Nanobody variants against a heavy-metal-associated domain

The site on this heavy-metal-associated domain-containing protein from Pseudomonadota posed a problem of mixed chemistry. Glutamates and an arginine lay among small residues on a helical face, beside a largely polar strand, so a binder had to cover scattered nonpolar patches while accommodating the charges around them. The binder was a 120-residue nanobody. All structures and binding outcomes here were computed, and none came from an experiment.

Target sequence: MIELQVSGMSCSHCVNAVTKSVQEVDHDATVDVDLSQQKVTVQTSAPVERIASAVEEAGYPVRSSHVM

Starting nanobody: QLQLVESGGGLVQPGGSLRLSCEASGFTDSSRSQAWYRQAPGKQRELVAFILRSGLIIYADSVKGRFTISRDNAKNTVYLQMNSLRPEDTAIYYCAKIGRDSSGRLEYYWGKGTPVTVSS

Co-folded model of the target and the binder:
Amino acid sequence: MIELQVSGMSCSHCVNAVTKSVQEVDHDATVDVDLSQQKVTVQTSAPVERIASAVEEAGYPVRSSHVM
Amino acid sequence: QLQLVESGGGLVQPGGSLRLSCEASGFTDSSRSQAWYRQAPGKQRELVAFILRSGLIIYADSVKGRFTISRDNAKNTVYLQMNSLRPEDTAIYYCAKIGRDSSGRLEYYWGKGTPVTVSS
Repeated sequence: MIELQVSGMSCSHCVNAVTKSVQEVDHDATVDVDLSQQKVTVQTSAPVERIASAVEEAGYPVRSSHVM
Repeated sequence: QLQLVESGGGLVQPGGSLRLSCEASGFTDSSRSQAWYRQAPGKQRELVAFILRSGLIIYADSVKGRFTISRDNAKNTVYLQMNSLRPEDTAIYYCAKIGRDSSGRLEYYWGKGTPVTVSS
């Protein structure tokens, strides 16, 4: 499980964009987006750098990451 | 058209230092994520250091405190400063960068690699 602190997620459309971007890396990933905390939580077997890069290429800078 | 060229590899004694460079050409966005990976004989390619578009850096645990990734976007170049080298660091080091293919999908592009040998 990967937890990302992100910026720039201002609306509900961000949830879909982030989810699609992550699932291009891992089709089976489960993505939870918390707009109030600007936090993305991902259940995946993919490496953290691949997930974080996908989120940033969707337009949302990653401020920190944590692998649990 | 898209090209990554690594340089700076070589033979070095344990405890020594090397600086690797990777010059990118043909990429339309110089700020996309870049990385160094390595592959030792008989092992899988593993991440060494990853620098995100935002500038956030991720290191493999085995190199933290010894290796530093940096980049110069104006020169389209990423560097890996390797200090306190150990025999375990012996590998072919590959530069990687994210770019878009002809269909617009994000892909990783790889250099041919530069060999590093740490041996007494």

Numbering runs sequentially along each chain and follows no antibody scheme.

The first design combined p.Asp29Phe + p.Arg32Pro + p.Ile58Asn. In the binder's CDR1, Asp29 had no lasting contact and Arg32 formed a salt bridge with target Glu57; in CDR2, Ile58 rested on target Glu49. Predicted binding was better than that of the start, and all three substitutions were carried forward. Asn58 hydrogen-bonded to target Ser65, while Phe29 and Pro32 made no stable contact. The new bond may have helped, though this design alone could not assign credit.

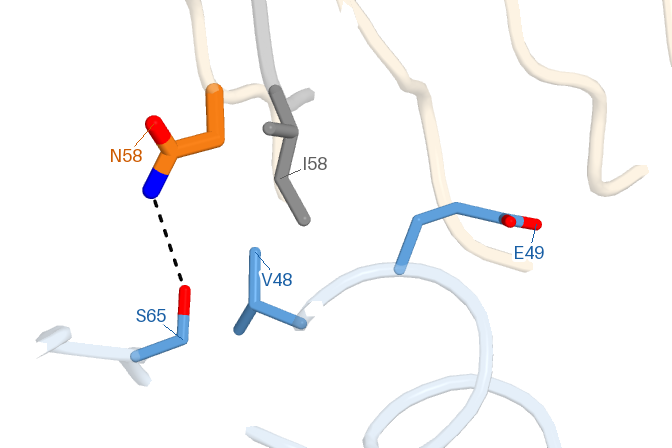
Binder p.Ile58Asn, old side chain gray and new orange, with target Val48, Glu49 and Ser65 in blue. Here and below, any dashes link polar atoms that lie close in one sampled model; some don't hold up in repeat predictions, and the text doesn't count them.

The substitution p.Leu56Ile changed a CDR2 leucine that lay across target Val62, Arg63 and Ser64. Modelled binding was down against the running best. Isoleucine retained only target Arg63, probably because branching nearer the backbone fitted this stretch less well.

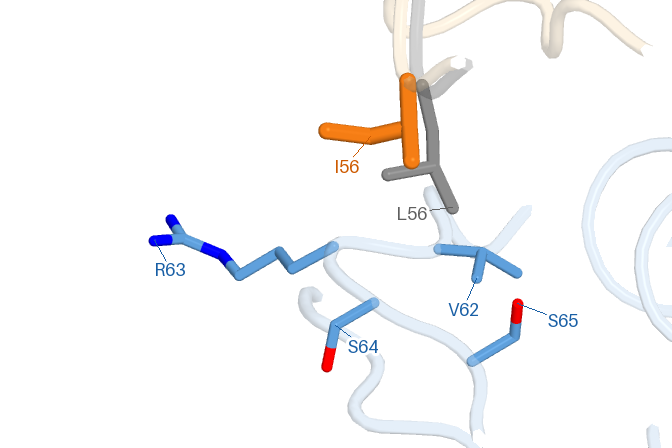
Binder p.Leu56Ile beside target Val62, Arg63 and Ser64.

In CDR1, p.Ser33Phe replaced a serine that grazed target Ser53. The binder's predicted affinity moved downward. The ring reached target Glu49, but binder Ala35 and Leu47 lost that residue, and binder Tyr37 lost target Pro47. Despite some gains in the loops, the added bulk seemed to displace useful packing.

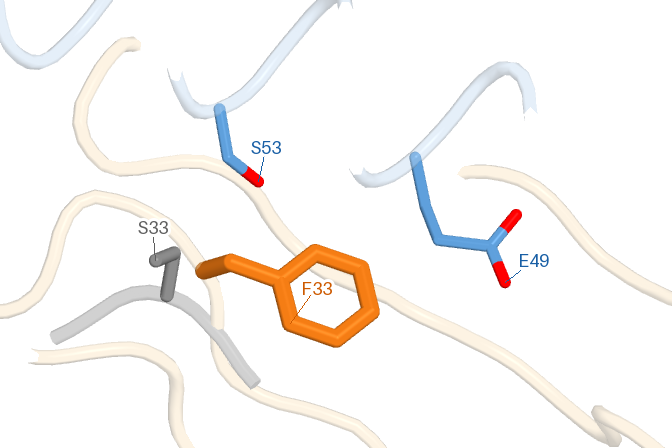
Binder p.Ser33Phe with target Glu49 and Ser53.

Next came p.Phe50Lys + p.Leu52Tyr + p.Ile98His. In the binder's CDR2, Phe50 had covered target Val48 and Glu49, and Leu52 had met target Ala52, Glu56 and Val62; Ile98 in CDR3 had touched target Glu57. Computed affinity for the target went down sharply, and no reliable binding arrangement emerged. Disrupted nonpolar packing in CDR2 was a plausible cause, but the three effects could not be separated.

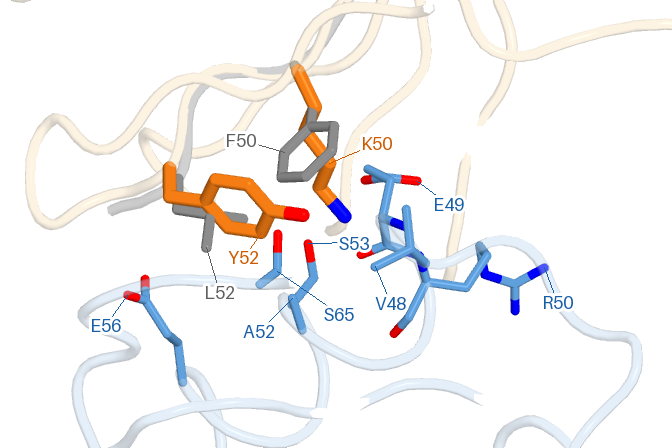
Binder p.Phe50Lys + p.Leu52Tyr, laid onto the earlier pose, near target Val48, Glu49, Ala52 and Glu56.

With p.Phe29Asp, a CDR1 position without a regular target partner returned to its starting residue. The predicted binding verdict was steady, and the running best kept Phe29. The aspartate sat near the like charge of target Glu57 at no evident cost, suggesting that this position had contributed little to the first design's gain.

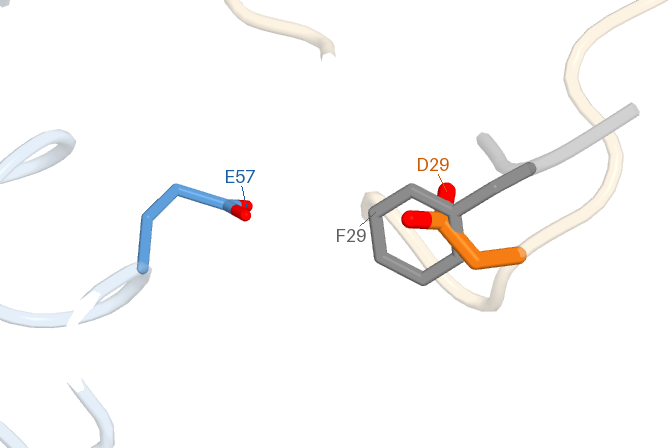
Binder p.Phe29Asp with target Glu57.

In CDR3, p.Arg105Pro removed an arginine that had no persistent target contact. The complex was predicted to be less stable. Proline only brushed target Glu24, so the contacts did not explain the loss; its ring may have restricted the loop unfavorably.

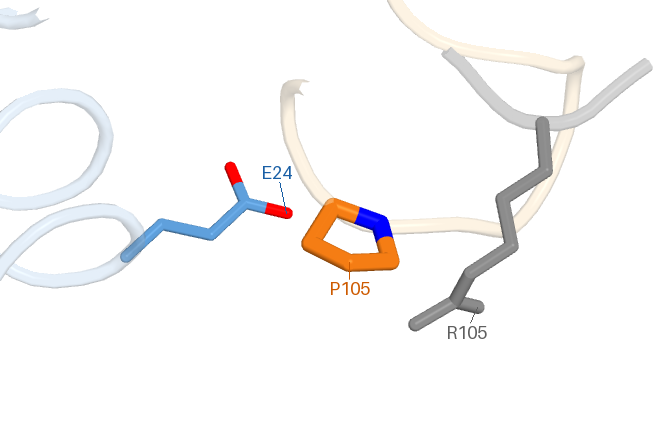
Binder p.Arg105Pro near target Glu24, with the old binder laid onto the new pose.

The substitution p.Ile98Gln put an amide where the binder's isoleucine had leaned on target Glu57. Computed binding was better than that of the running best, and Gln98 was kept. It hydrogen-bonded to the side chain and backbone of target Arg50, while binder Ser33 and Leu52 gained contact with target Ser53. An amide able to donate and accept hydrogen bonds apparently suited this polar patch better than a hydrocarbon did.

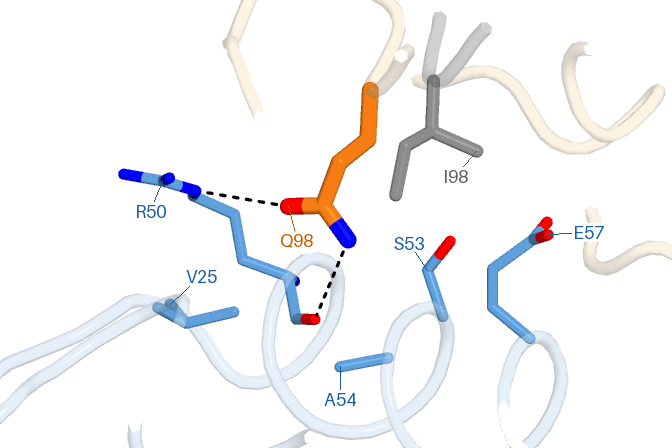
Binder p.Ile98Gln among target Arg50, Ser53, Ala54 and Glu57.

In CDR2, p.Leu52Trp enlarged a residue nestled among target Ala52, Ser53, Glu56 and Val62. Predicted binding was far down against the running best, and the binder could not be placed with confidence. The indole was probably too large for the space that leucine filled.

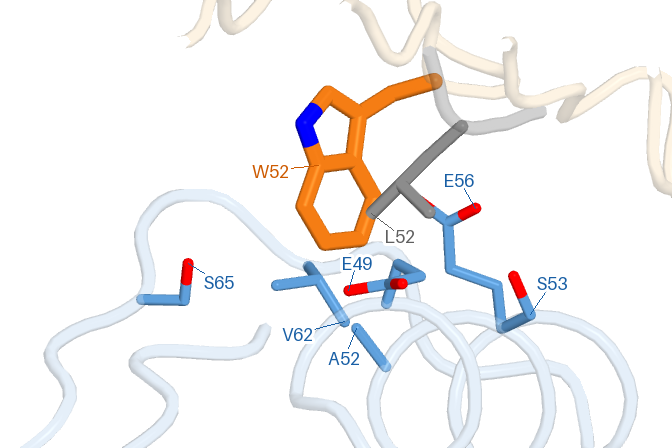
Binder p.Leu52Trp among target Ala52, Ser53, Glu56 and Val62.

The reversion p.Asn58Ile removed the amide bonded to target Ser65. The binder's modelled affinity moved downward. Isoleucine contacted target Val48, but binder Phe50 lost that contact and the hydrogen bond was gone. This single change supported a contribution from Asn58 to the first design's gain.

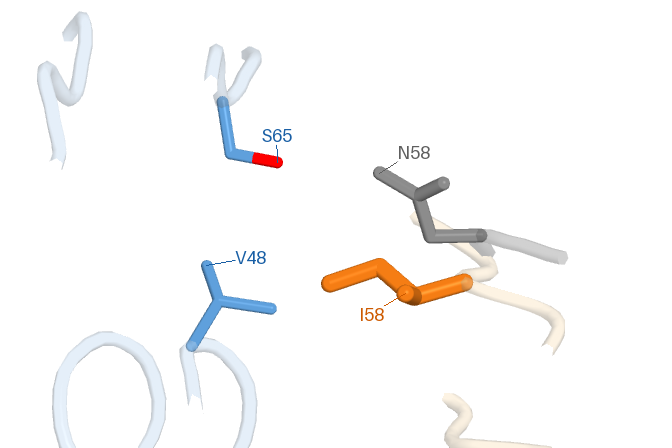
Binder p.Asn58Ile with target Val48 and Ser65.

Another design carried p.Leu52Ile + p.Leu56Ile + p.Arg100Leu. The leucines had covered the target helix and the stretch from Val62 to Ser64, and binder Arg100 had formed a salt bridge with target Glu24. Expected affinity went down steeply. The binder adopted a different pose, with its Ile52 on target Glu57 and neither Ile56 nor Leu100 consistently engaged. Altered shape and the lost charge pair could both have contributed.

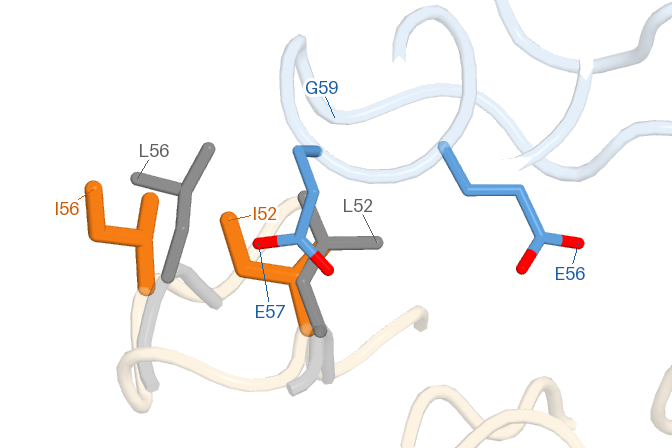
Binder p.Leu52Ile + p.Leu56Ile near target Glu56 and Glu57, with the old binder laid onto the new pose.

The substitution p.Leu56Ile then appeared alone in the Gln98 background, again replacing the leucine along target Val62, Arg63 and Ser64. The computed verdict was greatly worsened binding. Isoleucine merely skimmed target Val62 and Arg63, and binder Leu52 lost target Ser53. Since the two side chains are isomers, shape was the likely cause.

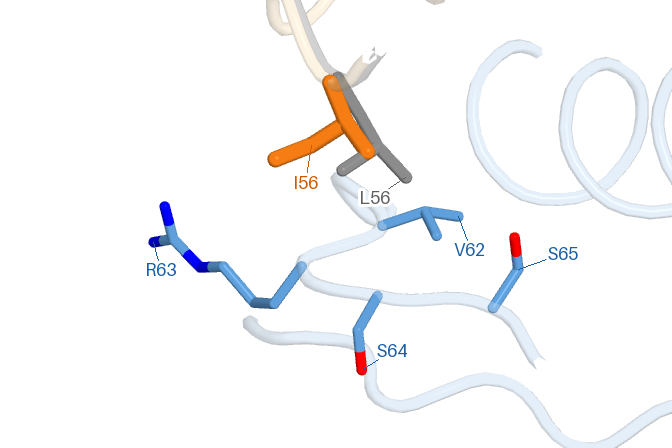
Binder p.Leu56Ile along target Val62 through Ser65.

In p.Ser33Thr + p.Phe50Ser + p.Ser54Pro, binder Ser33 had bonded to target Ser53, binder Phe50 had covered target Val48 and Glu49, and binder Ser54 had hydrogen-bonded to target Glu56 and the Val62 backbone. The modelled complex was much less stable, with no dependable pose. Proline lacks both a hydroxyl and a backbone NH, which may have undone those bonds, although losing the aromatic ring could have mattered as much.

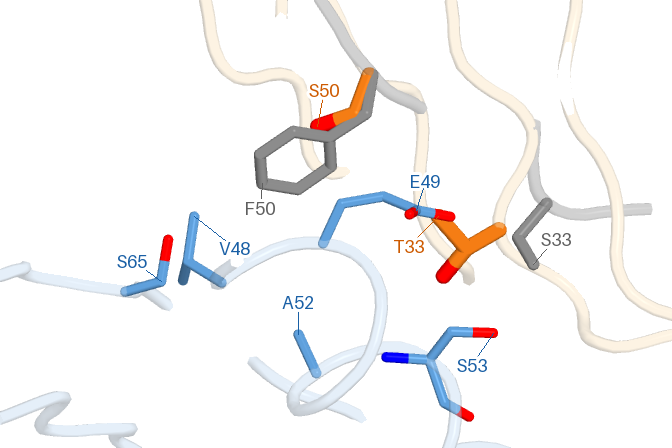
Binder p.Ser33Thr + p.Phe50Ser, laid onto the earlier pose, near target Val48, Glu49 and Ser53.

The next design was p.Ala35Phe + p.Arg53Glu + p.Tyr108Lys. Binder Ala35 had touched target Glu49, binder Arg53 had a backbone hydrogen bond to target Glu56 and a salt bridge with Glu57, and binder Tyr108 had engaged target Glu49 and Arg50. Predicted binding was far worse than that of the running best, and the pose was uncertain. Charge reversal beside the target's glutamates was one likely burden, and crowding at binder position 35 another.

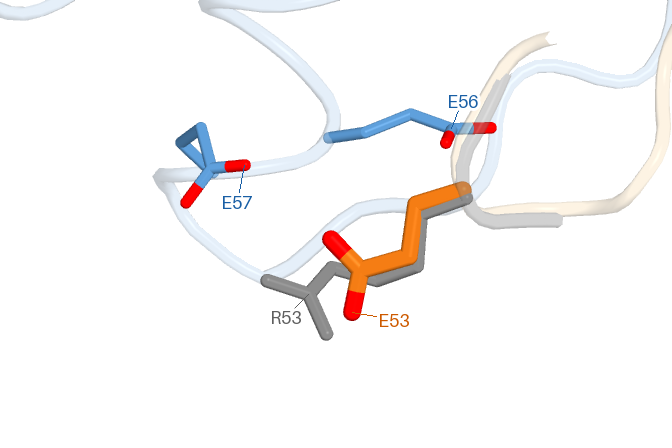
Binder p.Arg53Glu, laid onto the earlier pose, beside target Glu56 and Glu57.

The combination p.Leu52Asn + p.Gln98Ser + p.Tyr108Ser replaced the leucine over target Ala52 and its neighbors, the glutamine bonded to target Arg50, and the tyrosine bonded to target Glu49. Computed binding was down against the running best. In a different pose, binder Asn52 bonded to the target backbone at Glu56 and Glu57, binder Ser98 to target Glu56 and Val62, and binder Ser108 to target Arg63. These hydrogen bonds apparently did not make up for the former fit.

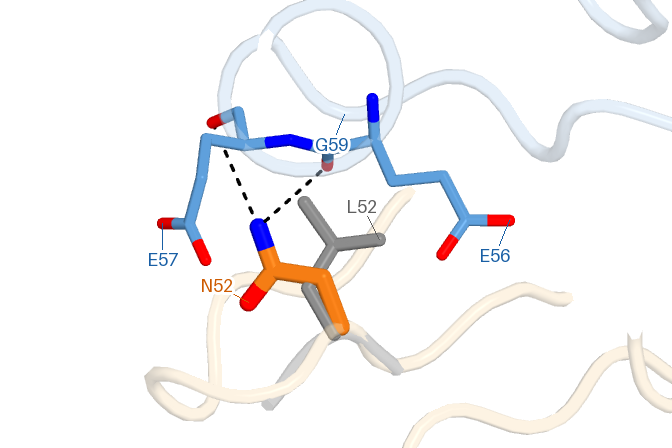
Binder p.Leu52Asn near target Glu56 and Glu57, with the old binder laid onto the new pose.

With p.Asn58Leu, the partner of target Ser65 became a hydrocarbon of similar shape. Predicted affinity moved downward. Leucine made only glancing contact with target Val48 and Ser65, and binder Leu56 lost target Val62. As with isoleucine here, the missing hydrogen bond was the simplest explanation.

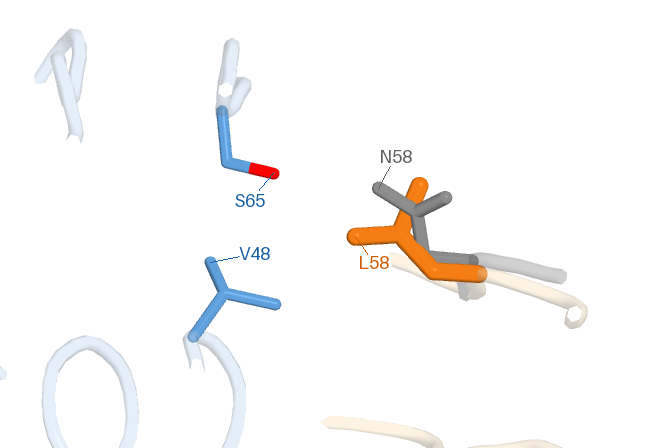
Binder p.Asn58Leu with target Val48 and Ser65.

The substitution p.Leu56Asp introduced a charge where leucine spanned target Val62 to Ser64. Modelled affinity for the target went down. Aspartate kept target Arg63 and Ser64 but lost Val62. It cost less than isoleucine had in the same background, perhaps because it branches at the same carbon as leucine, despite offering less nonpolar surface.

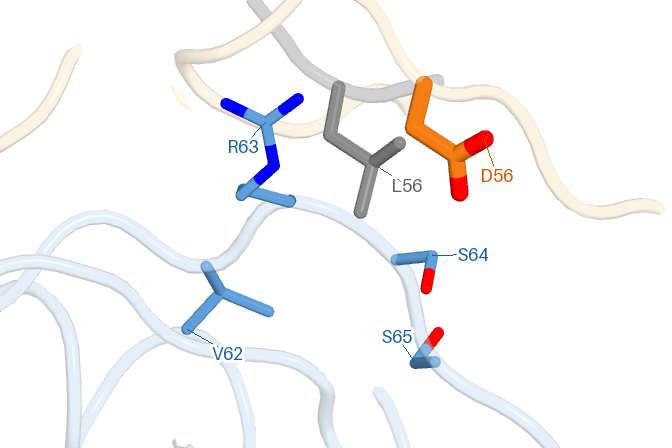
Binder p.Leu56Asp beside target Val62, Arg63 and Ser64.

In p.Phe50Ile + p.Leu52Val + p.Gln98Ser, smaller side chains replaced those centered on target Glu49, Ala52 and Arg50, respectively. The predicted verdict was severely worsened binding, with no trustworthy placement of the binder. Shortening all three probably left gaps against the helix, though no one substitution could be blamed.

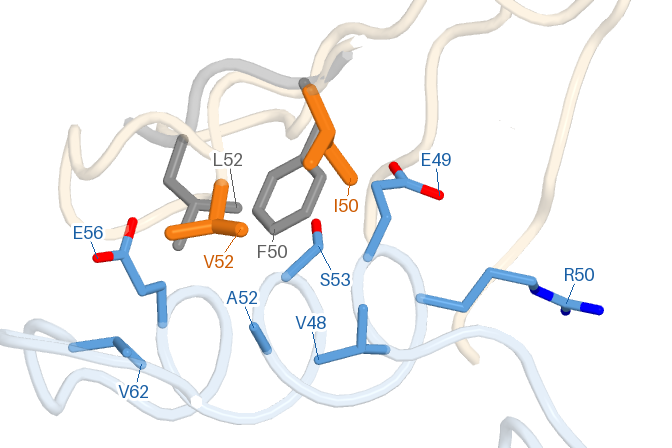
Binder p.Phe50Ile + p.Leu52Val, laid onto the earlier pose, near target Val48, Glu49, Ala52 and Val62.

In CDR3, p.Gly99Gln added a side chain at a position with no sustained target contact. The complex was computed to be more stable, and this design became the running best. Gln99 scarcely met target Glu57, but binder Gln98 gained packing against target Ser53, binder Arg100 bonded to target Ser21, and binder Leu106 reached target Ala54. Binder Ser33 lost its hydrogen bond. Replacing a flexible glycine may have settled the loop and positioned its neighbors.

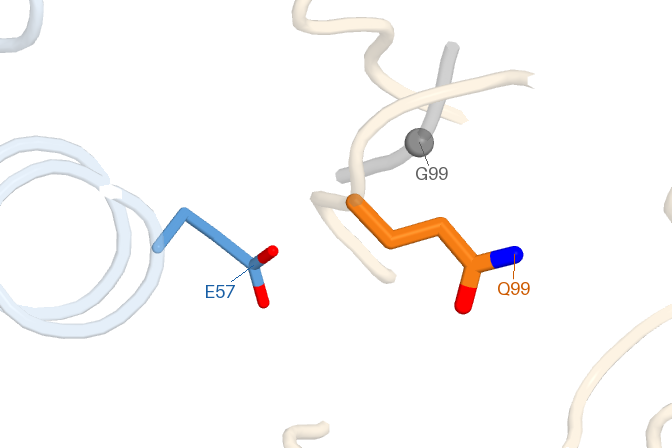
Binder p.Gly99Gln with target Glu57.

The substitution p.Asn58Asp turned the amide bonded to target Ser65 into a carboxylate. Expected binding was far worse than that of the running best, and no credible pose was found. With size nearly unchanged, the likely causes were the loss of a hydrogen-bond donor or a new negative charge near an acidic surface.

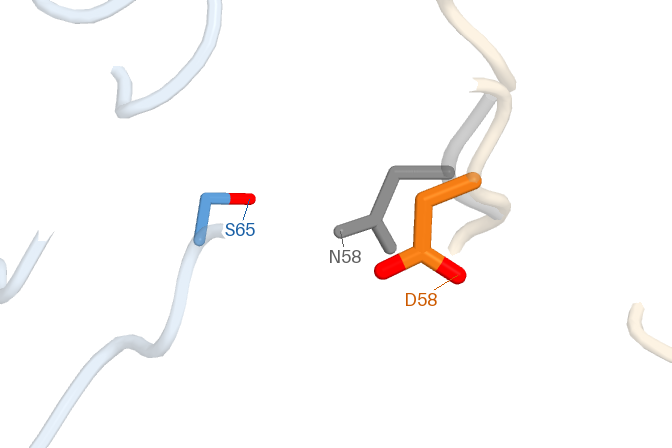
Binder p.Asn58Asp, laid onto the earlier pose, beside target Ser65.

The best design overall carried p.Asp29Phe + p.Arg32Pro + p.Ile58Asn + p.Ile98Gln + p.Gly99Gln. Its predicted binding was far better than that of the start, and its interface was modelled with confidence.

Final nanobody: QLQLVESGGGLVQPGGSLRLSCEASGFTFSSPSQAWYRQAPGKQRELVAFILRSGLINYADSVKGRFTISRDNAKNTVYLQMNSLRPEDTAIYYCAKQQRDSSGRLEYYWGKGTPVTVSS

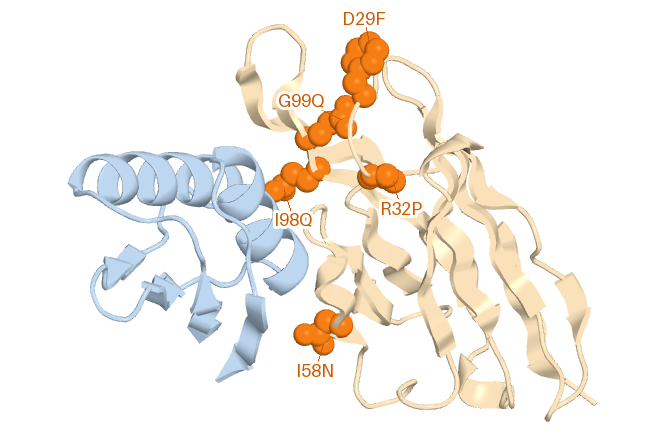
The whole final complex, with the target pale blue, the binder pale orange, and side chains that differ from the start as orange spheres.

Against this target, the predictions favored closely fitted nonpolar side chains in the binder's CDR2: Phe50 over target Val48 and Glu49, Leu52 between the target helix and Val62, and Leu56 along target Val62 to Ser64. Around them they favored neutral amides, with binder Asn58 facing target Ser65 and binder Gln98 facing target Arg50, as well as glutamine over glycine at binder position 99. The best model also paired binder Arg53 and Arg100 with target Glu57 and Glu24, and binder Ser54 and Tyr108 with target Glu56 and Glu49. Those four binder residues, like Phe50, were changed only in combinations, so their individual importance remained uncertain.

The predictions disfavored bulky aromatics at binder positions 33 and 52, isoleucine or aspartate at 56, aliphatic or acidic side chains at 58, and proline at 105. Every design that replaced several of the main contact residues together was also predicted to bind less well.